Substitutions in a nanobody against NFATC2-interacting protein

The target is NFATC2-interacting protein from Percomorphaceae, possibly a single domain of it: MAAEDSSATKSSSSLTVRLQSKDRDSSQEFSLHRDAPLGSIFSQYMSKMSAPAKSKVRFHFDGCKVTDRQTPAQLDMEDGDIIEVWT

The starting nanobody, with residues numbered sequentially rather than by an antibody scheme: QVQLVESGGGSVQAGGSLRLSCAASGYTISNLPKGWFRQAPGKEREGVAALRVGSGRTYYADSVKGRFTVSLDNAKNTVYLQMNSLKPEDTALYYCAALNPAGISRILLSSVLYWGQGTQVTVSA

Structure prediction before any mutation:
Amino acid sequence: MAAEDSSATKSSSSLTVRLQSKDRDSSQEFSLHRDAPLGSIFSQYMSKMSAPAKSKVRFHFDGCKVTDRQTPAQLDMEDGDIIEVWT
Amino acid sequence: QVQLVESGGGSVQAGGSLRLSCAASGYTISNLPKGWFRQAPGKEREGVAALRVGSGRTYYADSVKGRFTVSLDNAKNTVYLQMNSLKPEDTALYYCAALNPAGISRILLSSVLYWGQGTQVTVSA
């Protein structure tokens, strides 16, 4: 009970982000805290890709390239927003 | 080259309506958020309304909520600002802008990447 158990709790500080790739015809949803680096979900998205394939992946939000250091809060992202994946 | 061209400005009596248009051209800005800013004589330029192209979400300054509506026609790459119930204090030079998504909910000047040339709106008592 000392660790935060939030399995039943949803806060306004977390959101769902959809990573969508048209050239792979795929999409995948992730939850993360608004202050968490996007890199955590980018790594999960790329987890089964080869190292060369990973190095070619780029992420865009609202037409702007985004990096793994940026957070949803910094980008003013809202629940259900889409990050476009280019490969 | 990137261009944002405003039109639809003019003179109207208080209580009237105007619709501003902003034709955007250039691949660089097609998916960027769009916004409207204004500058009254002797005042600093301020954010009025913004729209995310991707989600369609809109944001408004408190002073215009309920009176102004920003919208998009994707086929024409054109953003509109419908201004209803106009007041003399809405008199200003209105600018269209393409924005970085950061800060869009507050319609910040620091978010602006590209400016239009502006169109004048004058509201008489």
């Amino acid at each position: 009970m000392a660790a935060e158990d939030s399995s039943a709790t949803k806060s306004s500080s977390s959101l769902t982000v959809r990573l969508q790739s048209k050239d792979r015809d795929s999409s995948q949803e992730f939850s993360l805290h608004r202050d968490a680096p996007l890199g955590s979900i980018f790594s999960q998205y790329m987890s089964k890709m080869s190292a060369p394939a990973k190095s070619k992946v780029r992420f865009h939000f609202d037409g702007c390239k985004v990096t793994d250091r940026q957070t949803p809060a910094q980008l003013d992202m809202e629940d259900g927003d889409i990050i476009e994946v280019w490969t | 080259q990137v261009q944002l061209v405003e039109s639809g400005g003019g003179s109207v009596q208080a209580g009237g309506s105007l619709r501003l248009s902003c034709a955007a051209s250039g691949y660089t800005i097609s998916n960027l958020p769009k916004g409207w800013f204004r500058q009254a004589p002797g005042k600093e330029r301020e954010g009025v309304a913004a729209l995310r192209v991707g989600s369609g979400r809109t944001y408004y300054a408190d002073s215009v909520k309920g009176r102004f509506t920003v919208s998009l026609d994707n086929a024409k790459n054109t953003v509109y600002l419908q201004m209803n119930s106009l007041k003399p204090e809405d008199t200003a030079l209105y600018y269209c802008a393409a924005l970085n998504p950061a800060g869009i909910s507050r319609i910040l000047l620091s978010s602006v990447l590209y400016w239009g040339q502006g169109t004048q709106v004058t509201v008489s008592a």

Every structure and every effect on binding described here is computed, and none has been measured.

Step 1. Ile104Leu is expected to weaken the complex with the target. In the parent sequence, Ile104 of CDR3 hydrogen-bonds through its backbone to the target's Asp76. Leucine has the same backbone, so that contact does not explain the loss, and the variant cannot be placed reliably enough to show what changes. Isoleucine stays.

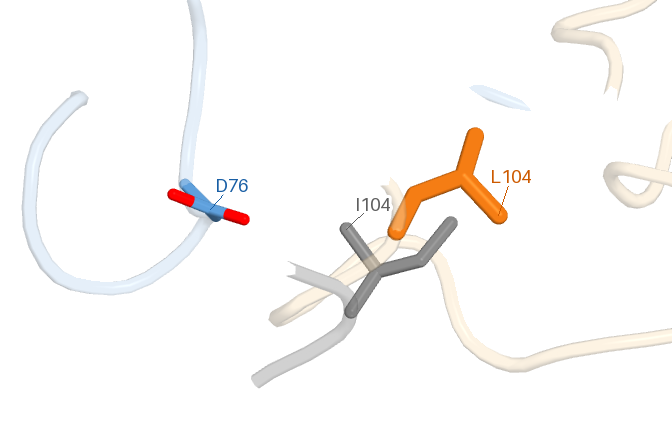
Ile104Leu near Asp76, with the old side chain in gray, the new one in orange and the target's residues in blue. The close-ups each come from a single predicted structure, whose polar contacts are dashed; the text goes by what most predictions agree on, which may be fewer bonds.

Step 2. For the binder carrying Arg57His, association is predicted to be disfavored relative to the parent sequence. Arg57 in CDR2 lies against the target's Glu78, forms salt bridges with Glu78 and Asp81, and hydrogen-bonds to the backbone of Asp79. The variant's placement is uncertain, but histidine is shorter and mostly neutral, so it probably serves this acidic loop less well. Arginine is kept.

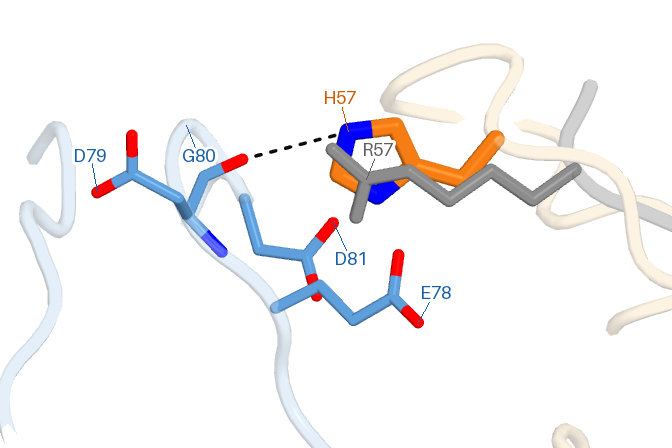
Arg57His beside the target's Glu78, Asp79, Gly80 and Asp81.

Step 3. With Pro33Tyr, Arg57Asn and Tyr59Thr together, the binder is modelled to bind far less readily. Pro33 of CDR1 normally rests on the target's Asp62, while Tyr59 of CDR2 leans on Glu78 and hydrogen-bonds to it. Shortening both 57 and 59, and removing the charge at 57, could loosen the hold on Glu78. No dependable arrangement emerges and the loss cannot be pinned on one substitution; all three are dropped.

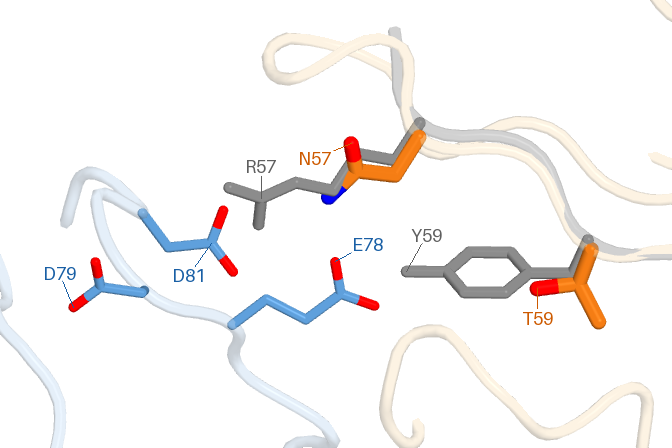
Arg57Asn and Tyr59Thr laid onto the parent's pose, with the target's Glu78, Asp79 and Asp81.

Step 4. Arg52Glu is expected to weaken the complex greatly. Arg52 in CDR2 sits against the target's Phe61, makes a salt bridge with Asp62 and donates a hydrogen bond to the backbone of Asp76. Glutamate cannot donate that bond and would bring a negative charge up to Asp62. Repulsion is the likely cause, though the variant has no trustworthy pose to confirm it. Arg52 remains.

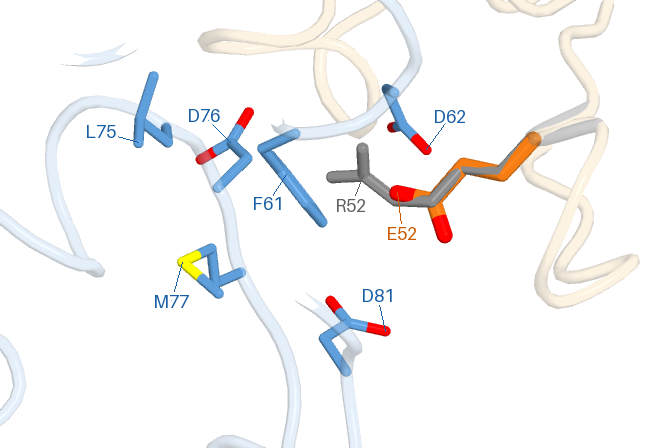
Arg52Glu laid onto the parent's pose, with the target's Phe61, Asp62, Asp76 and Asp81.

Step 5. For the binder carrying Pro33Asp, Asn100Gly and Ser105Leu, computed association is strongly disfavored. In CDR3, Asn100 only grazes the target's Cys64, but Ser105 hydrogen-bonds to Asp76 through both backbone and side chain. Leucine lacks the hydroxyl, glycine may loosen the loop, and an aspartate at 33 would face the target's Asp62. With the complex left undefined, any of these could be responsible, and none is retained.

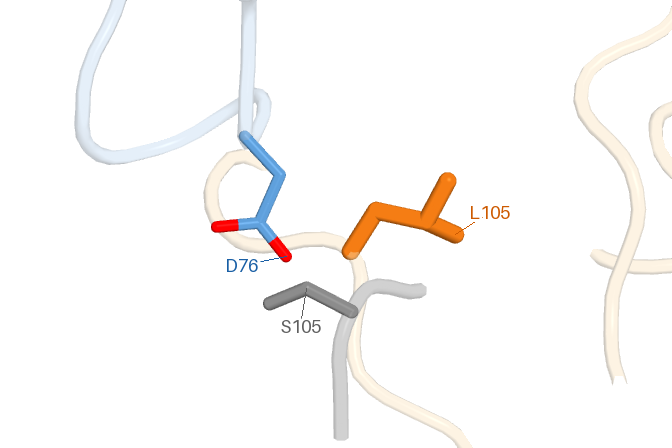
Ser105Leu laid onto the parent's pose, next to the target's Asp76.

Step 6. With Arg57Glu, the binder is predicted to bind much less readily. The model finds no convincing placement, but the substitution would put a carboxylate where arginine pairs with the target's Glu78 and Asp81. That the penalty exceeds histidine's suggests that reversing the charge costs more than simply losing it. The parent sequence stands.

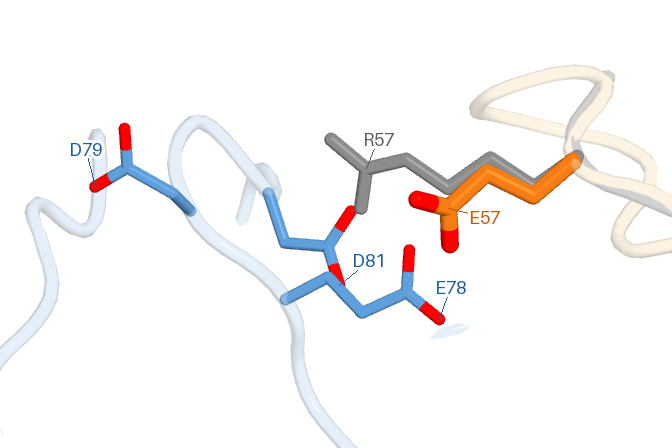
Arg57Glu laid onto the parent's pose, facing the target's Glu78, Asp79 and Asp81.

Step 7. Pro33Tyr on its own is expected to weaken the complex severely. Proline is compact against the target's Asp62 and restrains the CDR1 backbone; tyrosine may crowd the spot or relax the loop, and the unresolved pose cannot tell us which. This substitution could by itself account for step 3, which therefore says little about its partners. Proline stays.

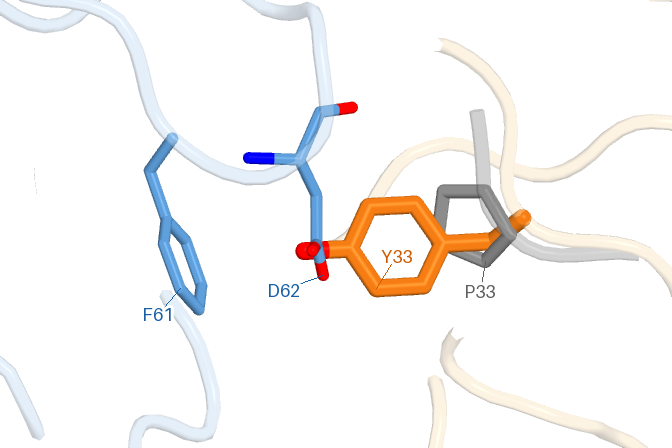
Pro33Tyr laid onto the parent's pose, near the target's Phe61 and Asp62.

Step 8. For the binder carrying Pro101Leu, predicted association is heavily disfavored. Pro101 in CDR3 nestles against the target's Phe61, Asp62 and Cys64, and the variant yields no reliable contacts to compare. Leucine is nonpolar too, so hydrophobicity alone seems insufficient here; its branched shape may fit this surface poorly. It is not carried forward.

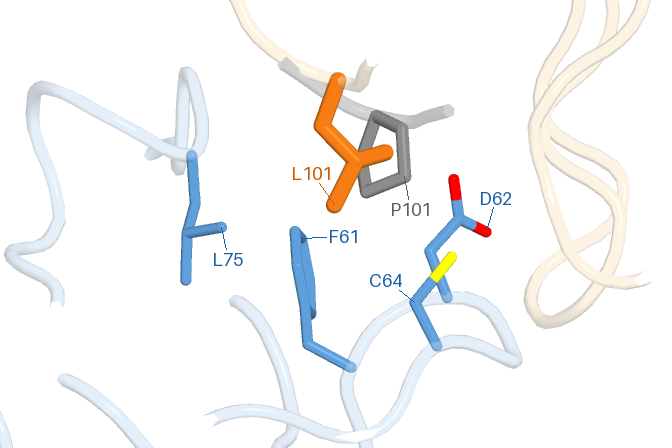
Pro101Leu among the target's Phe61, Asp62, Cys64 and Leu75.

Step 9. With Asn31Leu, Pro33Tyr and Ser105Lys, the binder is computed to bind far less readily, and its position becomes uncertain. Asn31 of CDR1 only brushes the target's Asp62 and Gly63, and lysine would replace the serine that hydrogen-bonds to Asp76. Since Pro33Tyr is very costly alone, we cannot judge the other two from this result. The set is discarded.

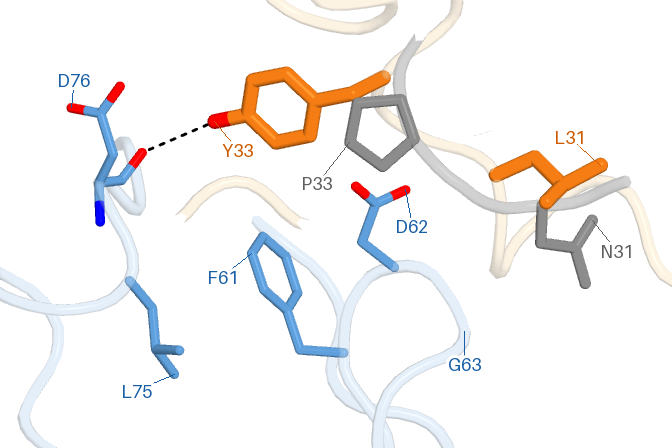
Pro33Tyr and Asn31Leu, with the target's Phe61, Asp62 and Gly63.

Step 10. Arg52Lys is expected to leave the complex about as stable as before. Lysine keeps the salt bridge to the target's Asp62 and the hydrogen bond to the Asp76 backbone, but gives up the contact with Phe61. Elsewhere, the binder's Tyr59 no longer leans on Glu78, and Ser105 loses its bonds to Asp76. That all this costs so little suggests the positive charge is what matters most at 52. With no gain, arginine is kept.

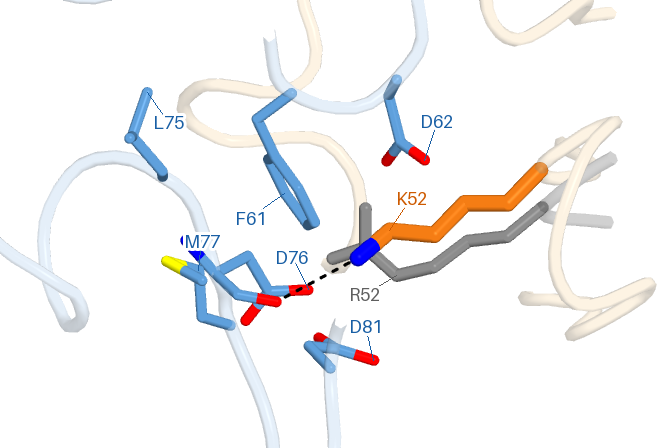
Arg52Lys with the target's Phe61, Asp62, Asp76 and Asp81.

Step 11. For the binder carrying Arg57Asp, Pro101Phe and Ala102Met, association is predicted to be strongly disfavored, with no settled pose. Aspartate repeats the charge reversal of step 6, which may be enough. Phenylalanine replaces the proline that meets the target's Phe61, Asp62 and Cys64, and methionine adds bulk where CDR3's Ala102 skims Gln74, Leu75 and Asp76. Their separate effects are unknown, and all three are dropped.

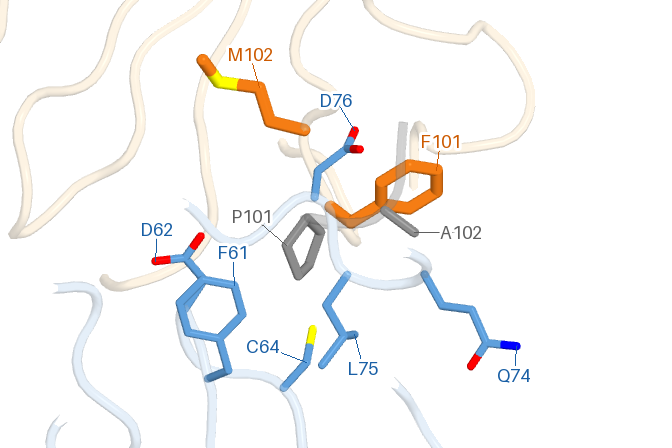
Pro101Phe and Ala102Met laid onto the parent's pose, with the target's Phe61, Asp62, Cys64, Gln74, Leu75 and Asp76.

Step 12. With Gly54Val, the binder is predicted to bind more readily. Gly54 in CDR2 makes only a glancing contact with the target's Asp62. Valine keeps it and also just reaches Glu84, on a strand of the target. Such light contacts hardly explain the gain, though valine may cover a little more surface or stiffen the loop. This variant becomes the parent sequence.

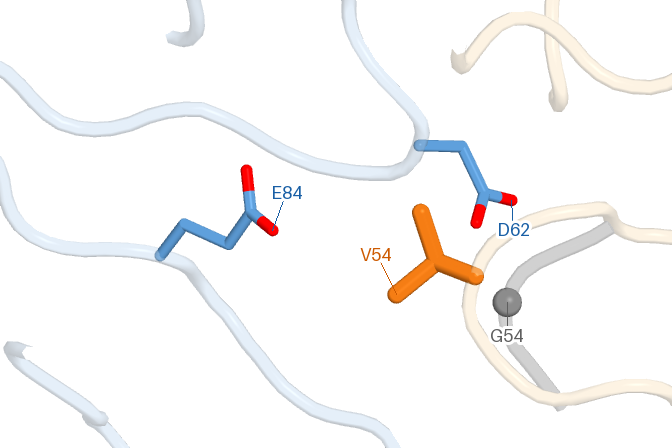
Gly54Val near the target's Asp62 and Glu84.

Step 13. Tyr59Trp is expected to weaken the complex. Tyrosine's ring contact and hydrogen bond with the target's Glu78 give way to a faint touch on Asp76, and the binder's Arg57 loses the Asp79 backbone and Asp81. There are new contacts, from Arg52 to Asp62 and the Leu75 backbone and from Pro101 to Leu75, but apparently they do not compensate. The larger ring, lacking a hydroxyl, seems to shift CDR2 on the acidic loop. Tyr59 stays.

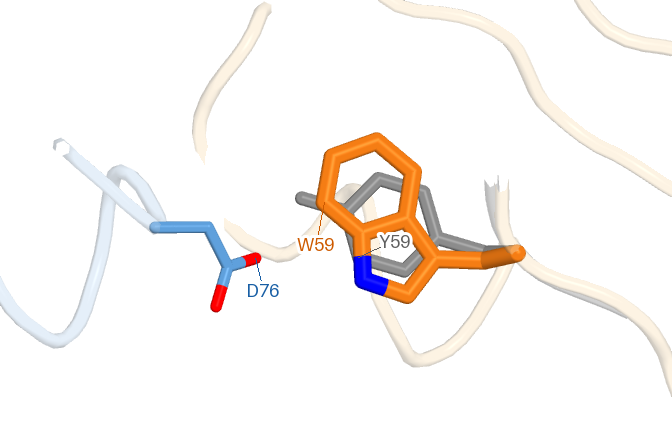
Tyr59Trp near the target's Asp76, with the previous binder laid onto the new pose.

Step 14. For the binder carrying Arg57Lys, Pro101Tyr and Ser105Lys, computed association is favored over the parent sequence. Lys57 releases the target's Glu78 but still holds Asp81 and the Asp79 backbone. Tyr101 keeps proline's contacts with Phe61, Asp62 and Cys64 and extends to Leu75 in the helix, so a flat ring may suit this patch better than leucine did. Lys105 trades serine's hydrogen bonds for a salt bridge to Asp76 and lies along Glu78. Meanwhile the binder's Arg52 and Val54 settle against Asp62 and Ile82 respectively, while Arg52 and Ile104 lose their hydrogen bonds to Asp76. Added positive charge and broader packing are plausible reasons for the gain, but no one substitution can be credited. All three enter the parent sequence.

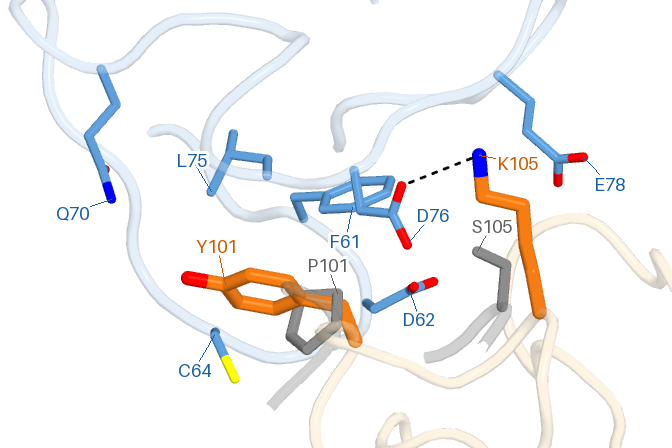
Pro101Tyr and Ser105Lys with the target's Phe61, Asp62, Cys64, Leu75, Asp76 and Glu78.

Step 15. With Leu32Phe, the binder is modelled to bind much less readily. In the current parent, Leu32 of CDR1 lies only loosely against the target's Asp62, Gly63 and Cys64. The variant cannot be positioned with confidence; a rigid, bulky ring may be hard to accommodate beside this loop. The substitution is set aside.

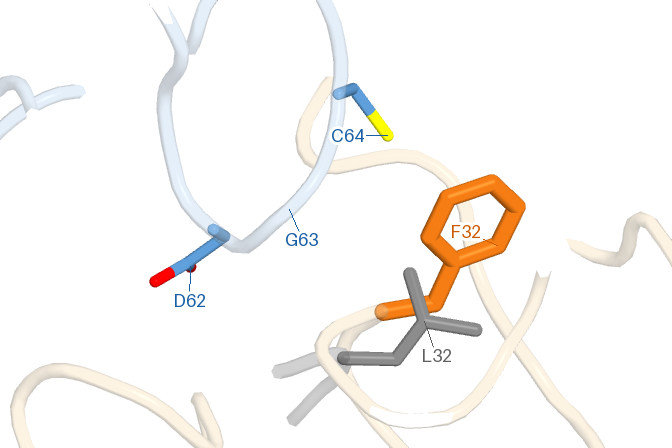
Leu32Phe beside the target's Asp62, Gly63 and Cys64.

Step 16. Pro33His, Arg52Leu and Lys105Asn together are expected to weaken the complex greatly. They remove the proline resting on the target's Asp62, the arginine paired with that same residue, and the lysine paired with Asp76. Losing two positive charges against an acidic surface is a likely contributor, as is the change at 33, but no clear pose emerges and the effects cannot be separated. The parent sequence is unchanged.

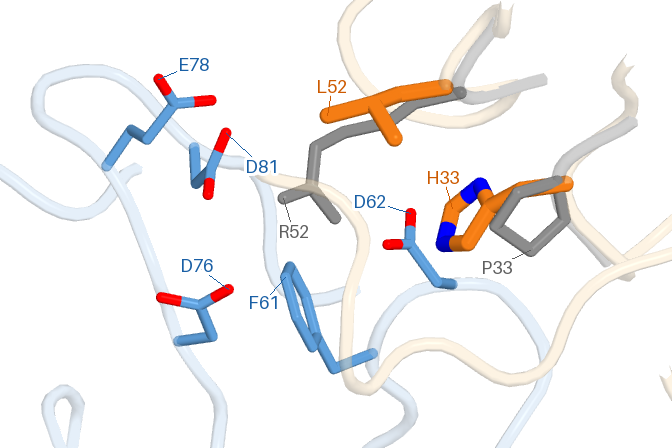
Arg52Leu and Pro33His laid onto the parent's pose, with the target's Phe61, Asp62, Asp76, Glu78 and Asp81.

Step 17. For the binder carrying Leu32Lys, predicted association is favored over the parent sequence. Leucine's loose contacts are replaced by a hydrogen bond to the backbone of the target's Gly63. The binder's Arg52 also gains a salt bridge to Asp81, and the backbone of Gly103 hydrogen-bonds to Asp76. Unlike phenylalanine, lysine is flexible and can donate to an exposed carbonyl, which probably suits this loop, and its charge may help generally. Lys32 is carried forward.

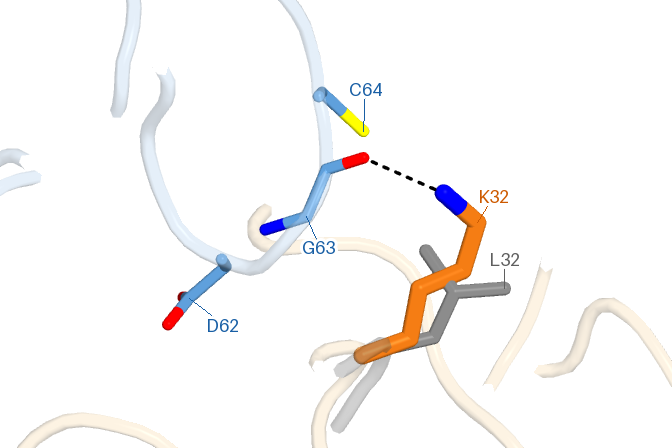
Leu32Lys beside the target's Asp62, Gly63 and Cys64.

Step 18. With Arg52Asn, the binder is predicted to bind far less readily. Arg52 by now forms salt bridges with the target's Asp62, Glu78 and Asp81, which a short, neutral amide cannot do. The variant has no dependable pose, but beside the tolerated lysine and the costly glutamate, it points to a need for a long, positive side chain. Arginine is retained.

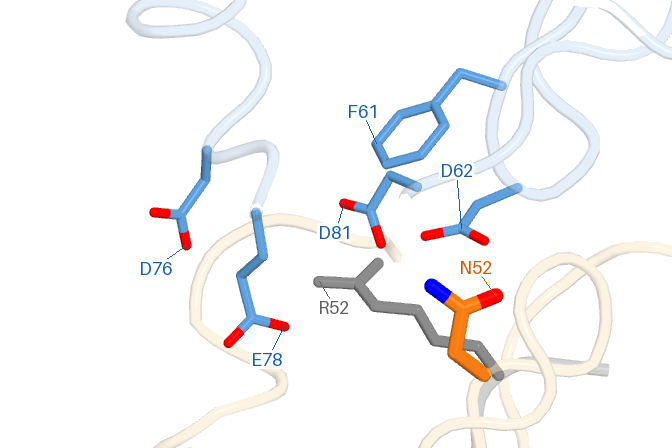
Arg52Asn laid onto the parent's pose, with the target's Asp62, Glu78 and Asp81.

The best design overall is the one from step 17, carrying Leu32Lys, Gly54Val, Arg57Lys, Pro101Tyr and Ser105Lys. It is predicted to bind far better than the starting nanobody, although the modelled interface is only moderately certain.

Its sequence is: QVQLVESGGGSVQAGGSLRLSCAASGYTISNKPKGWFRQAPGKEREGVAALRVVSGKTYYADSVKGRFTVSLDNAKNTVYLQMNSLKPEDTALYYCAALNYAGIKRILLSSVLYWGQGTQVTVSA

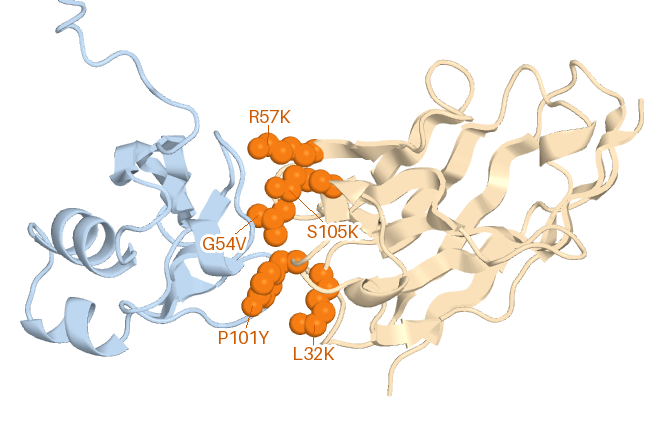
The whole final complex, with the target in pale blue, the binder in pale orange and the side chains that differ from the start as orange spheres.

The predictions favor a binder that presents long, positive side chains to the target's acidic loops. Position 52 is central, with arginine bridging Asp62, Glu78 and Asp81; lysine was comparable in an earlier parent. Position 57 takes arginine or lysine, to reach Asp81 and the Asp79 backbone, and lysine at 32 supplies a hydrogen bond to the Gly63 backbone. Lys105 fits the same theme, but it arrived with other substitutions and in the final model lies against Glu78 without its salt bridge to Asp76, which is instead held by the backbone of the binder's Gly103.

Around these charges, the models favor particular shapes: proline at 33 against Asp62, tyrosine at 59 on Glu78, and valine at 54, which ends up against Ile82 and Glu84. The binder's Ser55 and Asn31 also meet that strand, at Ile82 and Glu84 respectively. Tyrosine at 101 spans Phe61, Asp62, Cys64 and Leu75, though it was never tried alone.

Above all, the predictions argue against acidic residues at 52 and 57, and against shorter, neutral ones there. They also disfavor added aromatic bulk at 32, 33 and 59, and leucine at 101 or 104, where keeping a side chain nonpolar is not enough to preserve predicted binding.